Nanobody variants against a Pseudomonas cupin domain-containing protein

The target was a cupin domain-containing protein from an unclassified Pseudomonas.

Target sequence: MSNTIHFKRDEMVYSSYGGQPLNRAAICRLVGTDESQTMGAGIAYFDDISINWTVLYDELIVVLEGEFELVLGETTIAAKPGDVIWIPEKTPLAYSGKKAKVFYALYPVNWSN

Starting nanobody, numbered sequentially along the chain: QVQLQESGGGLVQAGGSLRLSCAVSGSVSSIVVMGWYRQAPGKQREFVASIFSDGSTNYRDSVKGRFTISRDNAKNTVYLQMNSLKPEDTAVYYCNALDYRSQGLTGDDGYWGQGTQVTVSS

Predicted starting complex, target first:
Amino acid sequence: MSNTIHFKRDEMVYSSYGGQPLNRAAICRLVGTDESQTMGAGIAYFDDISINWTVLYDELIVVLEGEFELVLGETTIAAKPGDVIWIPEKTPLAYSGKKAKVFYALYPVNWSN
Amino acid sequence: QVQLQESGGGLVQAGGSLRLSCAVSGSVSSIVVMGWYRQAPGKQREFVASIFSDGSTNYRDSVKGRFTISRDNAKNTVYLQMNSLKPEDTAVYYCNALDYRSQGLTGDDGYWGQGTQVTVSS
Repeated sequence: MSNTIHFKRDEMVYSSYGGQPLNRAAICRLVGTDESQTMGAGIAYFDDISINWTVLYDELIVVLEGEFELVLGETTIAAKPGDVIWIPEKTPLAYSGKKAKVFYALYPVNWSN
Repeated sequence: QVQLQESGGGLVQAGGSLRLSCAVSGSVSSIVVMGWYRQAPGKQREFVASIFSDGSTNYRDSVKGRFTISRDNAKNTVYLQMNSLKPEDTAVYYCNALDYRSQGLTGDDGYWGQGTQVTVSS
């Protein structure tokens, strides 16, 4: 059974991401398999780091703060607050940025199964 | 499956040293990062140190110069050498192992041990 949840900015708790110190890569997972059978969502933070990944999900990113960088092979997208990036499944990339905070949504939430 | 077992915790006076060990078993070839986290009562679990398969390391700023993470590949064991211990280092210390999929945004947090208590008296 699923309920509407209000995630207040002041109550969000971030944890280290990808084996990195909290101040270089952090995540606040908001909607996971406990909340949803379809979409996942959260907030991520990147500062002076590069996290290589090939997404196993479709992903939308909205930049909230700072400068988000998405590395796609030899191309780098530099995105500022308000920009939106669509990333289809199976895209090789690196997440990077300068004090970048982003909202992400993805499908399917159970991609790691 | 990966299983993690911590040891080496205990009671020590401020300024002292302890060495934590984390024995790793199971599907160890899939692990790309090993790390140590800690949690004091009533606080969020926090990052302490990590070591990547290429040997690179990362540390929480408050422990740099005092703590050293290392690994012994022959024993499938990761260590945390803790020197110059302070009362604020008192916590349960957890070993963590991350596989490749932990790089995904909603991926799991990897594998965790049961924790070992470190208590630093003033």

Every structure and every change in binding was computed, not measured.

1. With S102G+L105I+D108E, predicted affinity fell relative to the starting design, the first reference. In CDR3, Leu105 had packed against target Tyr17, Ile27, Tyr95 and Tyr104. Ile105 lost Ile27 and the backbone hydrogen bonds to target Arg29 and Tyr104, though it reached Phe46 and Glu59. Gly102 bonded to target Ser112, and Glu108 grazed Gly19. The whole pose shifted, so no single edit could be blamed.

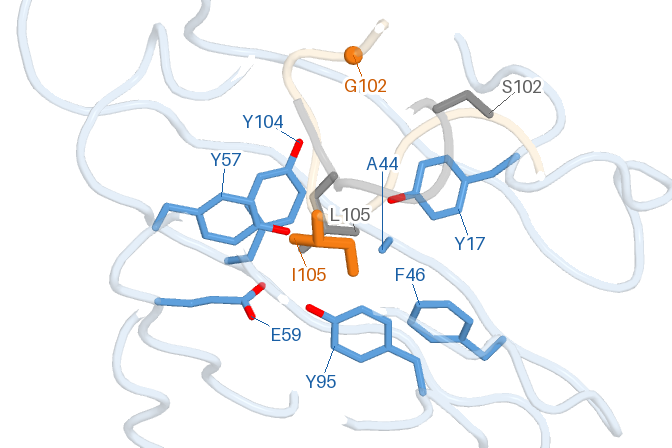
L105I and S102G near target Tyr17, Phe46, Tyr95 and Tyr104, with old side chains gray, new ones orange and target residues blue. In every panel, a dashed line is a polar contact in that particular model; the text goes by what most predictions agree on, which may be fewer bonds.

2. When G107L was put into the binder, predicted affinity dropped sharply. The backbone of Gly107 had hydrogen-bonded to target Arg29, and the variant had no reliable pose. This part of CDR3 may need glycine's small size or flexibility.

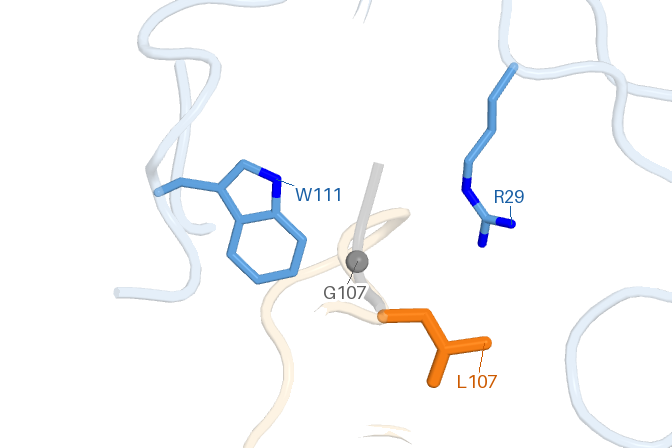
G107L laid onto the reference pose, beside target Arg29 and Trp111.

3. Q103F+T106Y seemed to enhance predicted affinity, and became the reference. Phe103 kept glutamine's contacts with target Tyr17, Ile51 and Trp53 and added Gly18. Tyr106 left target Tyr104 and Leu106 to pack against Arg29, Gly32 and Val109 and hydrogen-bond to Thr33. Both rings plausibly covered more surface, but their contributions were not separated.

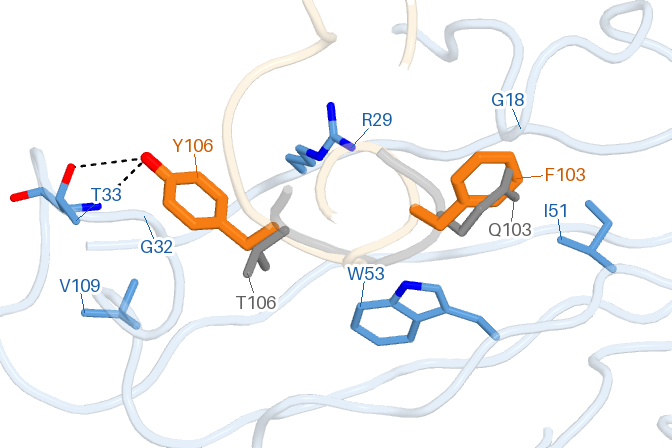
T106Y and Q103F with target Gly18, Arg29, Thr33, Ile51 and Trp53.

4. If L105F was made, the binder was predicted to bind about equally well, and the reference stood. The ring kept leucine's packing partners and added target Ala44, Phe46 and Glu59. However, both its backbone bond and binder Asp109's salt bridge to target Arg29 disappeared, perhaps offsetting the fuller packing.

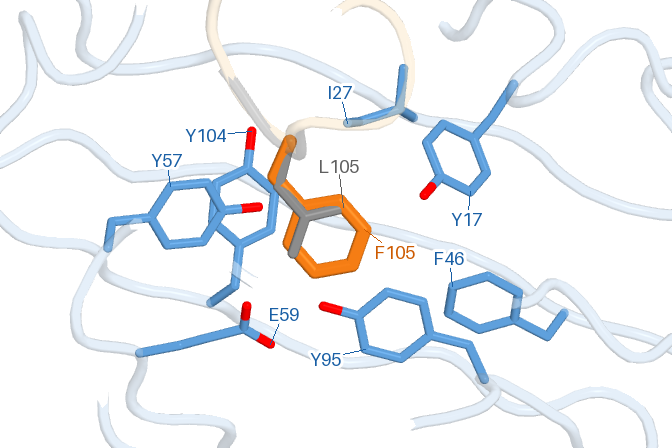
L105F among target Tyr17, Ile27, Phe46, Tyr95 and Tyr104.

5. N58T+Y100R was likely, relative to the reference, very detrimental to binding. Asn58 in CDR2 had rested on target Pro21, while Tyr100 in CDR3 had only brushed target Trp53 and Leu56. No dependable pose emerged, and those modest contacts did not explain so large a loss.

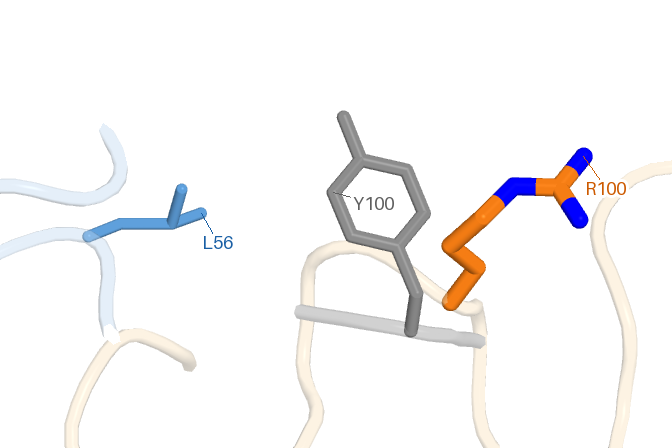
Y100R laid onto the reference pose, near target Leu56.

6. For G104A, the predicted direction of binding was upward, and this variant became the reference. Ala104 kept glycine's backbone bond to target Arg29, and now packed against target Trp53, Tyr57 and Trp111. Its methyl group probably filled a small aromatic-lined gap. Elsewhere, binder Tyr100 gained target Thr54, while binder Tyr106 stopped packing on Arg29.

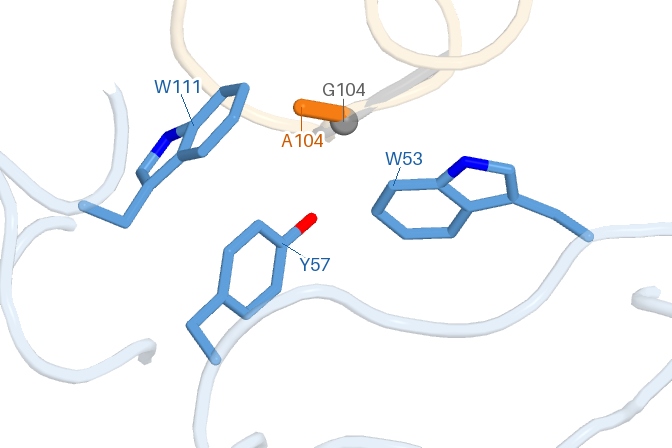
G104A among target Trp53, Tyr57 and Trp111.

7. With Y100L+R101A+L105F, predicted affinity fell steeply, and no pose could be trusted. Tyr100 had packed and hydrogen-bonded at target Trp53 and Thr54, and Arg101 had skimmed Leu56, Trp111 and Ser112. Since L105F alone had been tolerated earlier, suspicion fell on the other edits, both of which removed polar side chains.

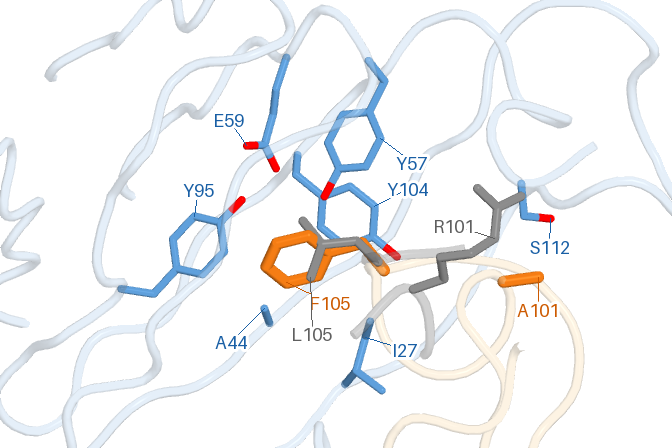
L105F and R101A with target Ile27, Tyr95, Tyr104 and Ser112.

8. When F52M+G107F went into the binder, predicted affinity declined greatly. Met52 in CDR2, like the phenylalanine before it, made only glancing contact around target Gly18 and Gln20. Phe107 kept the bond to target Arg29 and added packing on Trp111, but binder Gln44 lost target Tyr14 and binder Tyr100 lost its grip on Thr54. Bulk at 107 may have disturbed the wider fit.

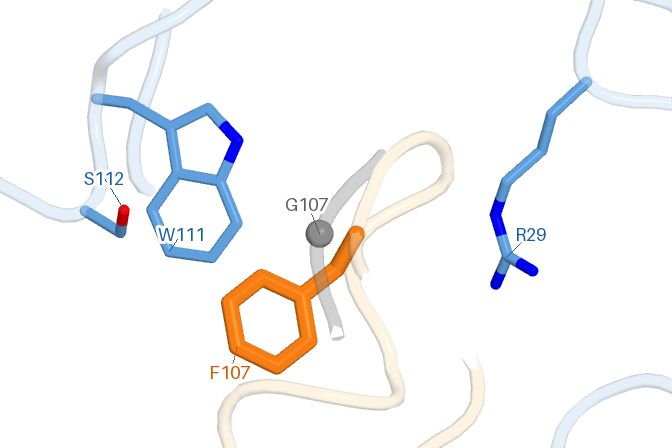
G107F beside target Arg29, Trp111 and Ser112.

9. G107S seemed to diminish predicted affinity. Serine packed on target Trp111, but the backbone bonds from binder positions 104 and 107 to target Arg29 were lost. Even a small side chain apparently suited this position less well than none.

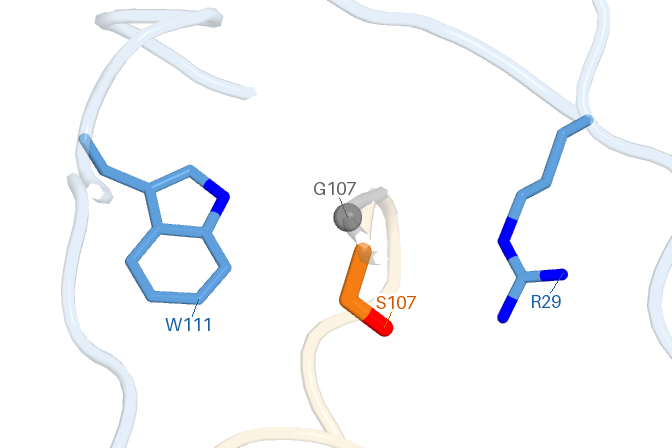
G107S with target Arg29 and Trp111.

10. If A104D was made, the binder was expected to bind far worse, and it had no credible pose. Alanine had nestled among target Trp53, Tyr57 and Trp111. Aspartate would bring extra bulk and a charge that is costly to strip of water.

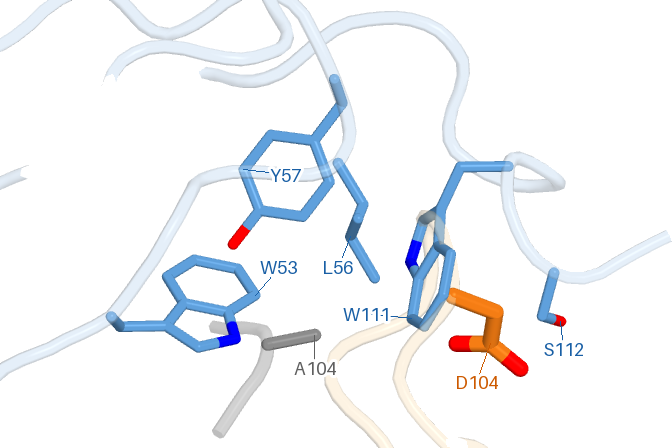
A104D laid onto the reference pose, among target Trp53, Tyr57 and Trp111.

11. R101W was predicted to be strongly detrimental relative to the reference. Tryptophan packed on target Leu56 and Trp111, which arginine had only grazed, while binder Tyr100 stopped packing on target Thr54. These changes hardly explained the size of the loss, but added contact evidently did not guarantee improvement.

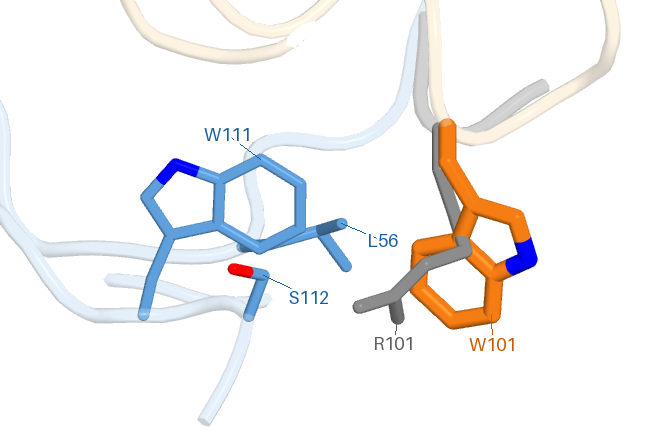
R101W near target Leu56, Trp111 and Ser112.

12. For F103W+A104Y+L105F, predicted binding went steeply downward, with no reliable pose. Three consecutive, closely packed CDR3 residues grew at once. Tyrosine in alanine's small space beside target Trp53, Tyr57 and Trp111 was a plausible cause, though it was not tested alone.

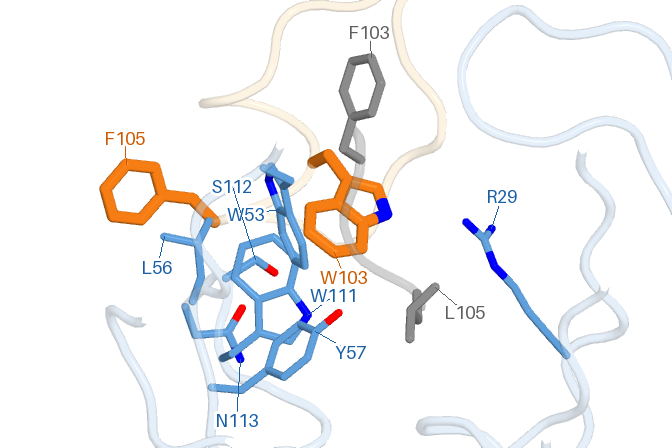
L105F and F103W laid onto the reference pose, with target Arg29, Trp53, Tyr57 and Trp111.

13. With R101S+Y106N, predicted affinity fell. Ser101 packed on target Trp111. Asn106 found target Leu106 and hydrogen-bonded to Val109 and Trp111, but gave up tyrosine's contacts with Gly32 and Thr33. The shorter side chain probably could not reach that loop, although R101S may also have contributed.

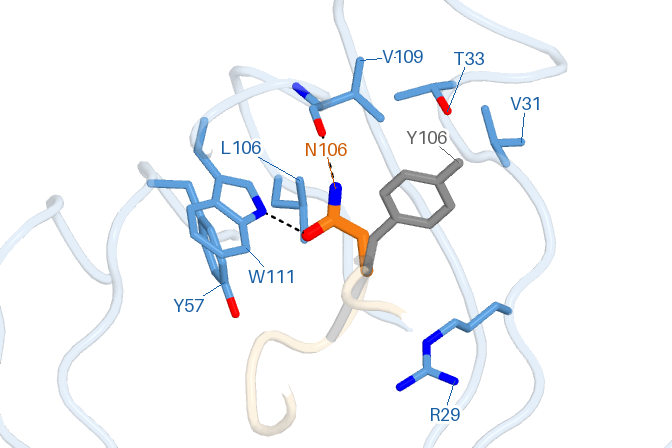
Y106N with target Thr33, Leu106, Val109 and Trp111.

14. When L105Y+Y106H was introduced, predicted affinity fell far, and no convincing pose remained. Tyrosine at 105 would push a hydroxyl into the largely hydrophobic pocket of target Ile27, Tyr95 and Tyr104, while histidine at 106 might fall short of target Thr33. Either could have been responsible.

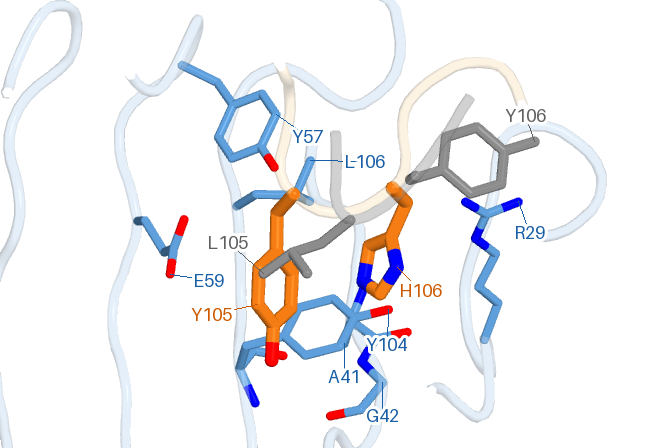
Y106H and L105Y laid onto the reference pose, near target Arg29, Tyr57, Glu59 and Tyr104.

15. L98V+F103L seemed to diminish predicted affinity greatly. Both CDR3 residues had packed on target Gly18, and neither replacement did, although Leu103 retained target Ile51 and Trp53. Binder Val33 picked up target Gly19, while binder Tyr100 stopped packing on Thr54. Covering the exposed backbone at Gly18 may matter.

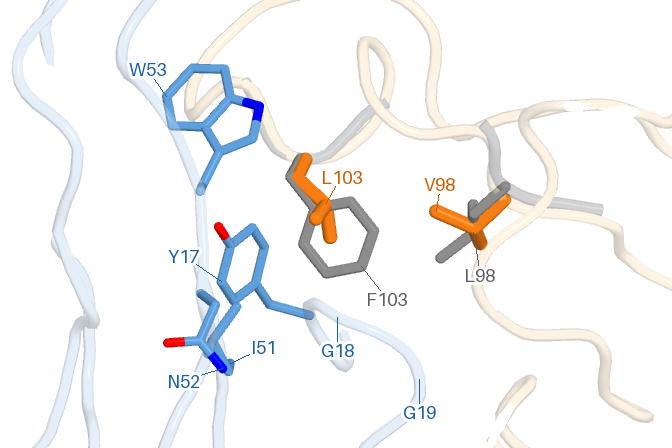
F103L and L98V with target Gly18, Gly19, Ile51 and Trp53.

16. If F52Y+Y100H+L105F was made, the binder was predicted to bind better, and this became the reference. Tyr52 turned a glancing contact into hydrogen bonds with target Gly18 and Gln20, presumably through its hydroxyl. His100 held target Trp53 and Thr54 and added Leu56. Phe105 reached target Ala44, Phe46 and Glu59, this time keeping its bond to Arg29. Binder Asn58 lost target Pro21, and binder Gly107 lost its Arg29 bond. The earlier neutral result for L105F suggested that the other edits, or the combination, brought the gain.

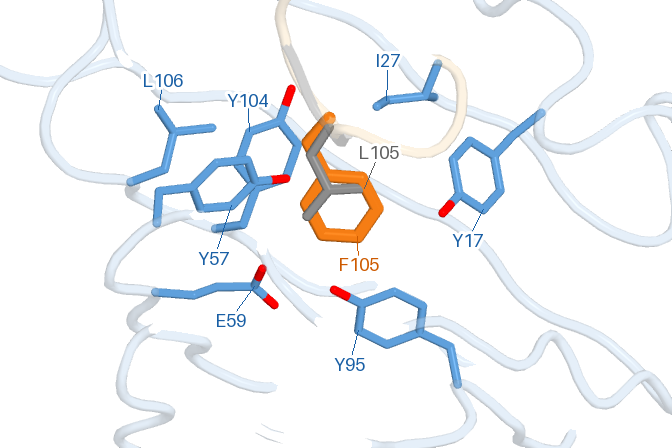
L105F among target Tyr17, Ile27, Glu59, Tyr95 and Tyr104.

17. F103A was likely, relative to the reference, detrimental to binding. Alanine kept the backbone bond to target Tyr17 and touched Trp53, but lost Gly18 and Ile51, and binder His100 loosened from target Trp53 and Thr54. New contacts from binder Gly107 and Asp108 apparently did not compensate for the missing ring.

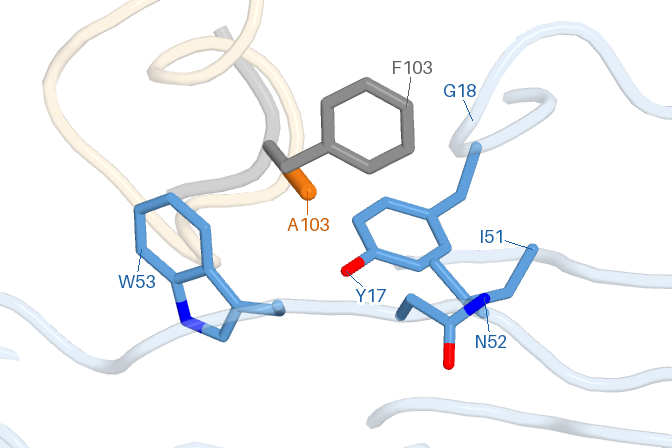
F103A with target Tyr17, Gly18, Ile51 and Trp53.

The best design was variant 16, carrying F52Y+Y100H+Q103F+G104A+L105F+T106Y. It had a confidently modelled interface and was predicted to bind far better than the start.

Final sequence: QVQLQESGGGLVQAGGSLRLSCAVSGSVSSIVVMGWYRQAPGKQREFVASIYSDGSTNYRDSVKGRFTISRDNAKNTVYLQMNSLKPEDTAVYYCNALDHRSFAFYGDDGYWGQGTQVTVSS

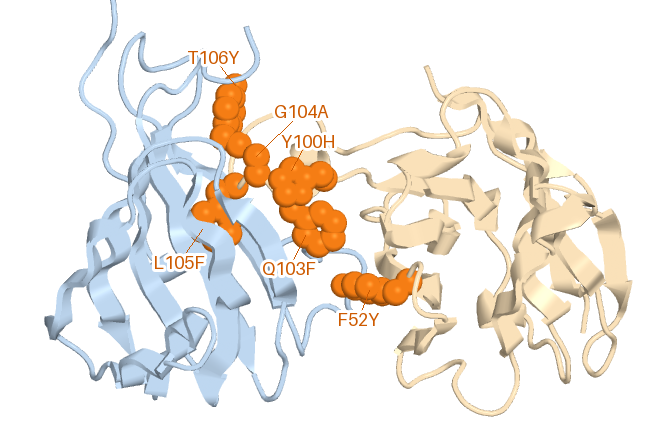
The final complex, with the target pale blue, the binder pale orange and side chains that differ from the start as orange spheres.

For this target, the predictions favored an interface carried by binder positions 103 to 106 in CDR3: phenylalanine at 103 over target Gly18, Ile51 and Trp53; alanine at 104 among target Trp53, Tyr57 and Trp111; leucine or phenylalanine at 105 in the pocket of target Tyr17, Ile27, Tyr95 and Tyr104; and tyrosine at 106 reaching target Thr33.

Around that core, they favored hydrogen-bonding rings at binder positions 52 and 100, and keeping Leu98, Arg101 and Gly107. In the final model, binder Gln44, Phe47 and Ser50 also held the target loop from Tyr14 to Pro21, and binder Asp109 paired with target Arg29. The predictions argued against a side chain at binder position 107, charge or bulk at 104, tryptophan at 101 and shrinking 103. With less certainty, because those edits came in combinations, they also disfavored isoleucine or tyrosine at 105 and shorter residues at 106.